A methionine on a helix of the target, GDP-mannose 4,6-dehydratase, lay at the center of this site, its flexible, nonpolar side chain surrounded by the helix and strands of a 68-residue minibinder. None of the binders described here was made or assayed; their structures and binding effects are predictions.

Target sequence: MFQDVLELGNLNAERDWGFAGDYVRAMWQMLQQEQPDDYVIATGEKHTVREFTTLAFAHVDIHIQWVGEGLNEVGVDSSTGIVRVRVEPRYFRPAEVDLLVGDSSKARAQFNWEPSCSFQQLVQMMMDADLQSVSSER

Starting binder: RVKKSVRFEIADEFYKRYGYPVDFMEVRRYPDDDDDDDLVLEVEFPGDDDDDDLDFSVGKKLKFVIRR

Co-folded model of the target and the binder:
């Protein structure tokens, strides 16, 4: 039985994660503009580390139930009772993790850029790529 | 009128360095230089990368020099 436990820092940390392909498209659109300018490229949505982790495990049919709080919070496979996720105190940063959400309204207004990839799709694509990389090695 | 092939060149470098999920970014396009045909983008991912296992690109900086 596989017994590695994923150790993470702060499950409540929030990030504005986007799809790299959408962001590359924005950079290409910036190069099409007649006037050089600077832009923030972002989805404008924030999601917690807990949300990301929940979706990533769900992609491989592990359905996480979160139990406890703070440094004692664990993610448990609801079908087996096996602990899959644990908070590692050395990685935990309770105070300074906020406000990392971008405002891409300038790009949206100037060259009609919008993200095309949802958060769920982004996590699915990441998980698919990681699994395929392992498979193509053997 | 930047060619579509430049988009694929940027995608290759961006994907190799950061993968599929990335943090939001600030992108600067430098003013055009009369002495060369290069277009310059500078990408920066704001934030501190020392405390979160899902900091895919936070705190990193990359410059693209693109030949017209």
């Amino acid at each position: 039985m596989f017994q590695d436990v994923l150790e993470l820092g702060n499950l409540n940390a929030e990030r504005d994660w986007g799809f790299a392909g959408d962001y590359v498209r924005a950079m290409w659109q910036m190069l099409q503009q007649e006037q050089p300018d600077d832009y923030v490229i972002a989805t404008g949505e924030k999601h917690t580390v807990r949300e990301f982790t929940t979706l990533a495990f769900a992609h491989v049919d592990i359905h996480i139930q979160w139990v406890g709080e703070g440094l004692n919070e664990v993610g448990v496979d609801s079908s087996t009772g096996i602990v899959r996720v644990r908070v590692e105190p050395r990685y935990f940063r309770p105070a300074e993790v906020d406000l990392l959400v971008g405002d891409s309204s300038k790009a949206r207004a100037q060259f009609n850029w919008e993200p095309s990839c949802s958060f769920q799709q982004l996590v699915q694509m990441m998980m698919d790529a990681d699994l395929q990389s392992v498979s193509s090695e053997r | 009128r930047v060619k579509k092939s430049v988009r694929f060149e940027i995608a290759d470098e961006f994907y190799k360095r950061y993968g599929y999920p990335v943090d939001f970014m600030e992108v600067r396009r430098y003013p055009d230089d009369d002495d060369d045909d290069d277009l310059v983008l500078e990408v920066e991912f704001p934030g501190d990368d020392d405390d979160d296992d899902l900091d895919f690109s936070v705190g990193k900086k990359l410059k693209f020099v693109i030949r017209r």

That methionine, Met27, formed a hydrophobic patch with target Val24, Trp28 and Leu31. Beside it, the binder's first strand made backbone hydrogen bonds with target Tyr39 and Ile41. Each variant was built on and compared with the baseline, the best design up to that point.

Changing binder Met25 to Phe, Pro31 to Phe and Asp51 to Ser sharply decreased predicted affinity. Met25 had nestled against target Tyr23, Met27 and Ile41, while the other two only grazed the target. The variant could not be placed reliably. A rigid ring may have fitted poorly at position 25, but that edit was not isolated.

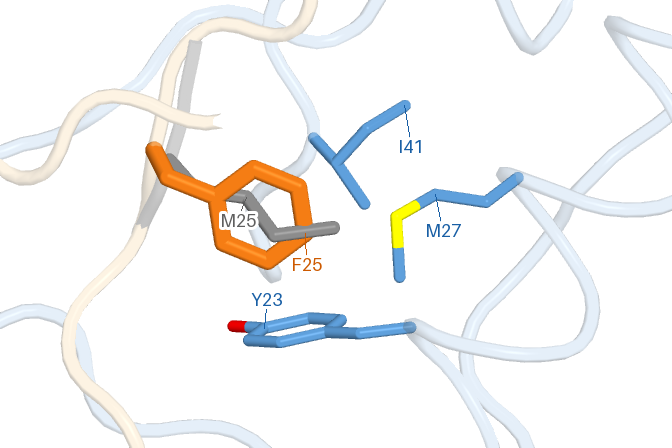
Met25 to Phe, with the old side chain in gray, the new one in orange, and target Tyr23, Met27 and Ile41 in blue. These views use one predicted model apiece and draw its polar contacts as dashes; a bond that most other predictions lack is treated as absent in the text.

A variant with Arg1 to Tyr and Val27 to Met ranked far worse. Binder Val27 had rested on target Met27 and Met30 while pairing with the Tyr39 backbone; binder Arg1 was peripheral. No dependable complex emerged, so crowding of the paired strands by the longer side chain remained a conjecture.

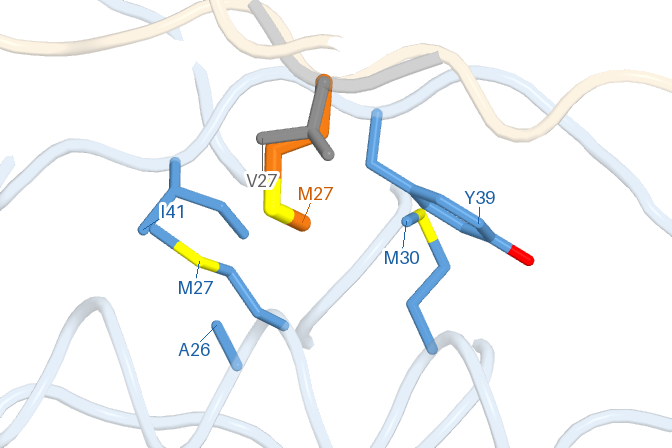
Binder Val27 to Met among target Ala26, Met27, Met30, Tyr39 and Ile41.

With Arg28 to Glu and Asp51 to Thr, predicted affinity fell steeply. Binder Arg28 had lain against target Asp38, where a glutamate might be repelled, and binder Asp51 had only skimmed target Arg15. The variant's binding geometry was too uncertain to confirm a cause.

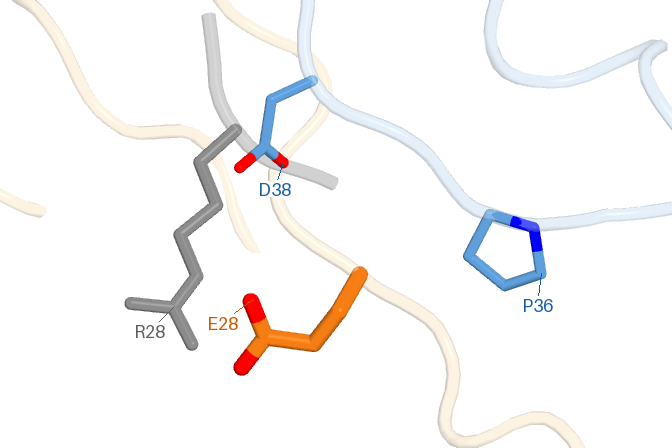
Arg28 to Glu near target Pro36 and Asp38, with the variant laid onto the earlier pose.

Val2 to Asn with Leu41 to Met ranked worse. Binder Val2 had touched target Leu31 and made a backbone hydrogen bond to Gln32, whereas the polar asparagine held no lasting contact. Binder Met41 still met target Met27 and Leu31, making position 2 the likelier source of the loss.

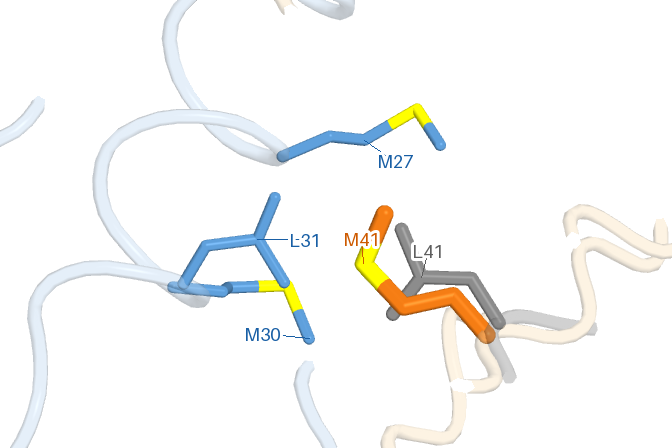
Leu41 to Met beside target Met27, Met30 and Leu31.

The edits Phe14 to Tyr and Asp52 to Glu decreased predicted affinity. The tyrosine kept the ring's contacts with target Ala20, Val24 and Met27, and position 52 stayed disengaged. Binder Tyr20 shifted and lost its backbone hydrogen bond to target Ala20. The added hydroxyl may have suited this nonpolar surface poorly.

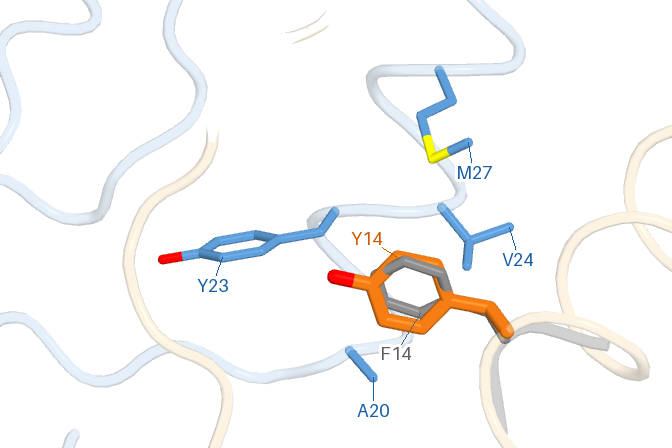
Phe14 to Tyr with target Ala20, Tyr23, Val24 and Met27.

Combining Val27 to Ile with Phe64 to Trp gave a variant that ranked worse. Binder Ile27 preserved the strand pairing but traded target Met27 for Ile41. The tryptophan lost the phenylalanine's contact with target Met27, and binder Tyr20 again lost its backbone bond. Larger side chains had thus bought less contact with the central methionine.

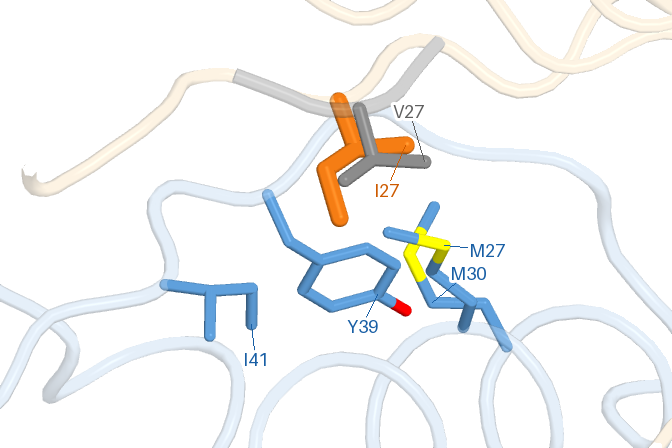
Val27 to Ile with target Met27, Met30, Tyr39 and Ile41.

After Asp52 to Glu and Asp55 to Glu, predicted affinity decreased. Binder Asp55 had formed a salt bridge with target Arg15, but neither glutamate engaged the target steadily. Keeping the charge did not keep the geometry, and the loss of binder Tyr20's backbone bond may also have contributed.

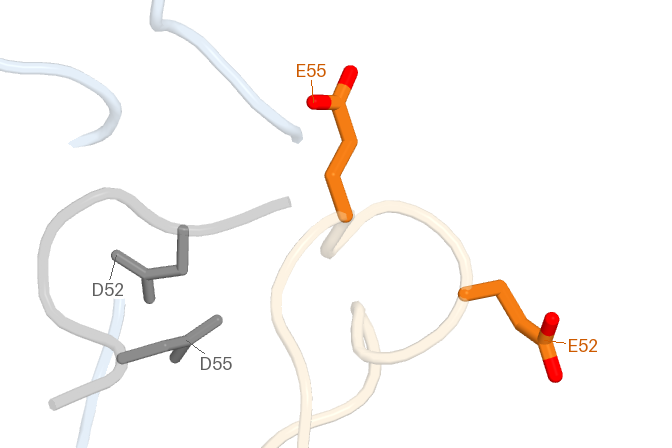
Asp52 to Glu and Asp55 to Glu, with the old binder laid onto the new pose and no target residue close enough to draw.

The variant carrying Asp23 to Asn, Met25 to Leu and Asp50 to Asn ranked worse. Leucine retained target Tyr23 and Ile41 but fell short of Met27. Neutralizing binder Asp50 removed a salt bridge to target Arg93, while binder position 23 remained marginal. Either loss could have mattered.

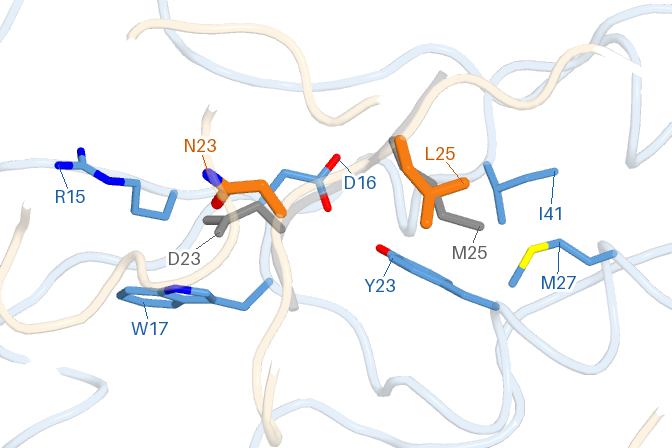
Met25 to Leu and Asp23 to Asn with target Arg15, Asp16, Trp17, Tyr23, Met27 and Ile41.

Ile10 to Met together with Val22 to Ser increased predicted affinity, and both entered the baseline. The isoleucine had touched target Val24 and Met27; the longer, unbranched methionine also reached Trp28 and Leu31. The serine moved to target Trp17, giving up the valine's contacts with Ala20 and Tyr23 and its backbone bond to Gly18. Broader coverage of the hydrophobic patch plausibly outweighed those losses, though the edits were not separated.

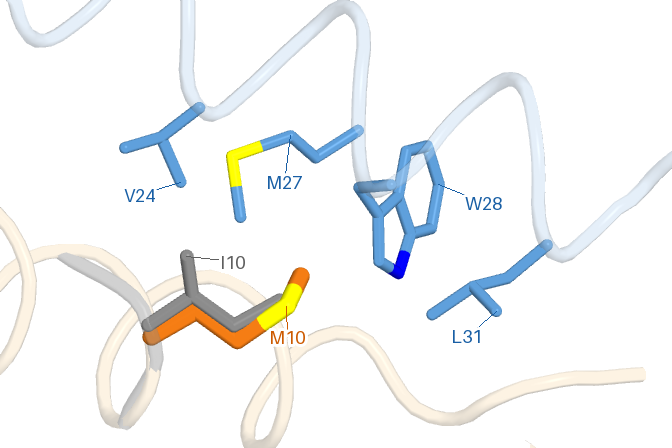
Ile10 to Met against target Val24, Met27, Trp28 and Leu31.

Arg1 to Ser with Asp55 to Asn ranked about the same and was not retained. In the new baseline, binder Arg1 and Asp55 had formed salt bridges with target Glu34 and Arg15, respectively. Both disappeared, suggesting that these loop charges added little and that the Arg15 bridge alone might not explain the earlier glutamate result.

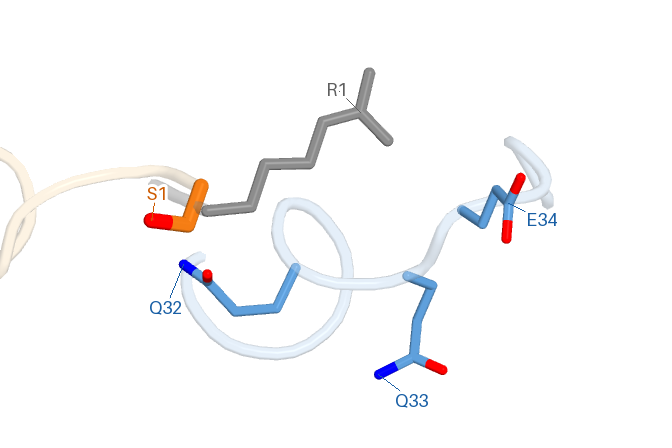
Arg1 to Ser near target Gln32, Gln33 and Glu34.

Editing Met25 to Ala and Asp52 to Ala caused a large decrease in predicted affinity. No trustworthy arrangement of the complex was found. Binder Asp52 had only brushed the target, so the likelier cause was that a methyl group could not fill the methionine's place against target Tyr23, Met27 and Ile41.

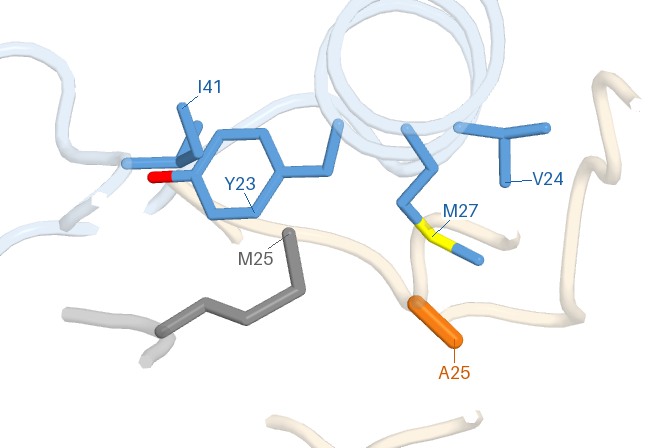
Met25 to Ala, laid onto the earlier pose, with target Tyr23, Val24, Met27 and Ile41.

With Val2 to Ile, Tyr15 to Ser and Val27 to Ile, the binder ranked worse. Its Ile27 added contacts with target Ala26, Met27 and Ile41, but its Met25 lost touch with target Met27. Binder Arg1, Ile2 and Lys3 no longer made backbone bonds to the target, and position 15 stayed peripheral. Local gains apparently failed to offset these losses.

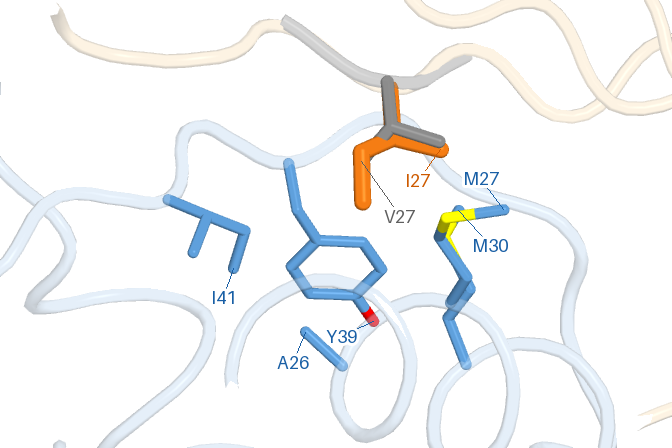
Val27 to Ile among target Ala26, Met27, Met30, Tyr39 and Ile41.

The variant with Arg7 to Met and Pro21 to Met ranked better and became the baseline. Binder Met7 still lay against target Arg25 and Trp28, without bringing a positive charge close to that arginine. Binder Pro21 had sat along target Gly18, Phe19, Ala20 and Tyr23; its replacement reached a hydrophobic cluster of target Trp17, Phe52, Leu122 and Met126. Binder Tyr20 also recovered its backbone bond to target Ala20. Both reduced repulsion and new packing could have helped.

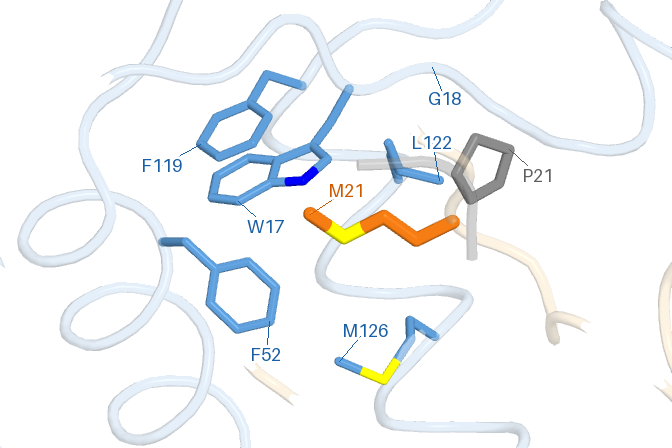
Pro21 to Met with target Trp17, Phe52, Leu122 and Met126, the old binder laid onto the new pose.

Phe24 to Ala and Arg28 to Lys left predicted affinity essentially unchanged, and the baseline stood. Alanine kept the backbone bond to target Asp16 but surrendered contacts with Ala42, Leu100, Val101 and Gly102, so the ring seemed dispensable despite its broad footprint. Lysine preserved both the positive charge and the contact with target Asp38.

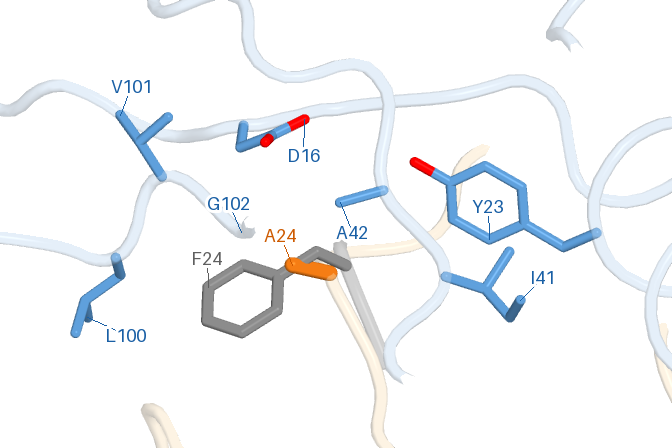
Phe24 to Ala with target Asp16, Ala42, Leu100, Val101 and Gly102.

Together, Tyr20 to Lys, Phe24 to Val and Met25 to Ile increased predicted affinity, and all were kept. The lysine retained target Phe19, Met125 and the backbone bond to Ala20, but lost Met126 and Ala129. The valine kept most of the ring's neighbors, though not the backbone bond to target Asp16. The isoleucine held target Tyr23 and Ile41 and, like leucine earlier, missed Met27. These mostly reduced contacts did not explain the gain, although β-branched residues generally favor extended strands.

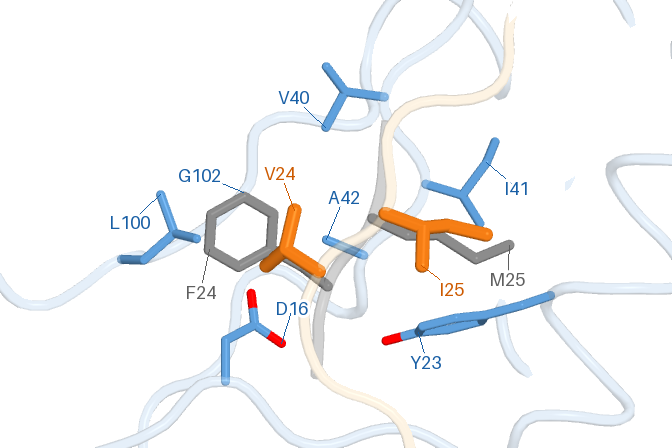
Phe24 to Val and Met25 to Ile with target Asp16, Tyr23, Ile41, Ala42, Leu100 and Gly102.

A variant with Met21 to Ile and Val27 to Leu ranked worse. The isoleucine kept the methionine's contacts with target Trp17, Phe52, Leu122 and Met126. The leucine preserved the valine's contacts and added target Ala26 and Ile41, but binder Tyr15 lost touch with target Phe19, and binder Arg29 with target Leu31. Extra bulk at binder position 27 may have displaced neighboring contacts, though the edit at 21 could also have contributed.

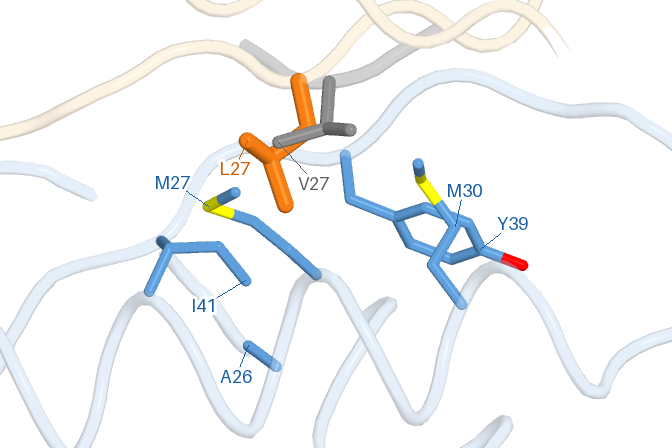
Val27 to Leu among target Ala26, Met27, Met30, Tyr39 and Ile41.

The baseline that remained was the best design overall, ranking far better than the start, with a confidently predicted interface. It carried Arg7 to Met, Ile10 to Met, Tyr20 to Lys, Pro21 to Met, Val22 to Ser, Phe24 to Val and Met25 to Ile.

Final binder: RVKKSVMFEMADEFYKRYGKMSDVIEVRRYPDDDDDDDLVLEVEFPGDDDDDDLDFSVGKKLKFVIRR

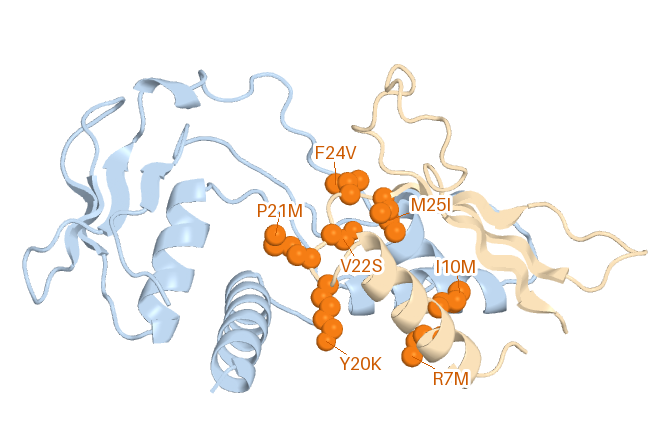
The final complex, with the target in pale blue, the binder in pale orange and side chains that differ from the start as orange spheres.

Although edits were always judged in combination, the predictions favored flexible nonpolar side chains at three binder positions: 10, across target Val24, Met27, Trp28 and Leu31; 21, in the cluster around target Trp17 and Phe52; and 7, in place of a positive charge beside target Arg25. Along the binder strand paired with target Tyr39 and Ile41, they favored isoleucine or methionine at 25, valine at 27 and a positive residue at 28. Binder position 24 tolerated smaller side chains, while Val2 and Phe14 seemed best left alone. The predictions disfavored variants with alanine or phenylalanine at 25, a residue larger than valine at 27, or an acid facing target Asp38.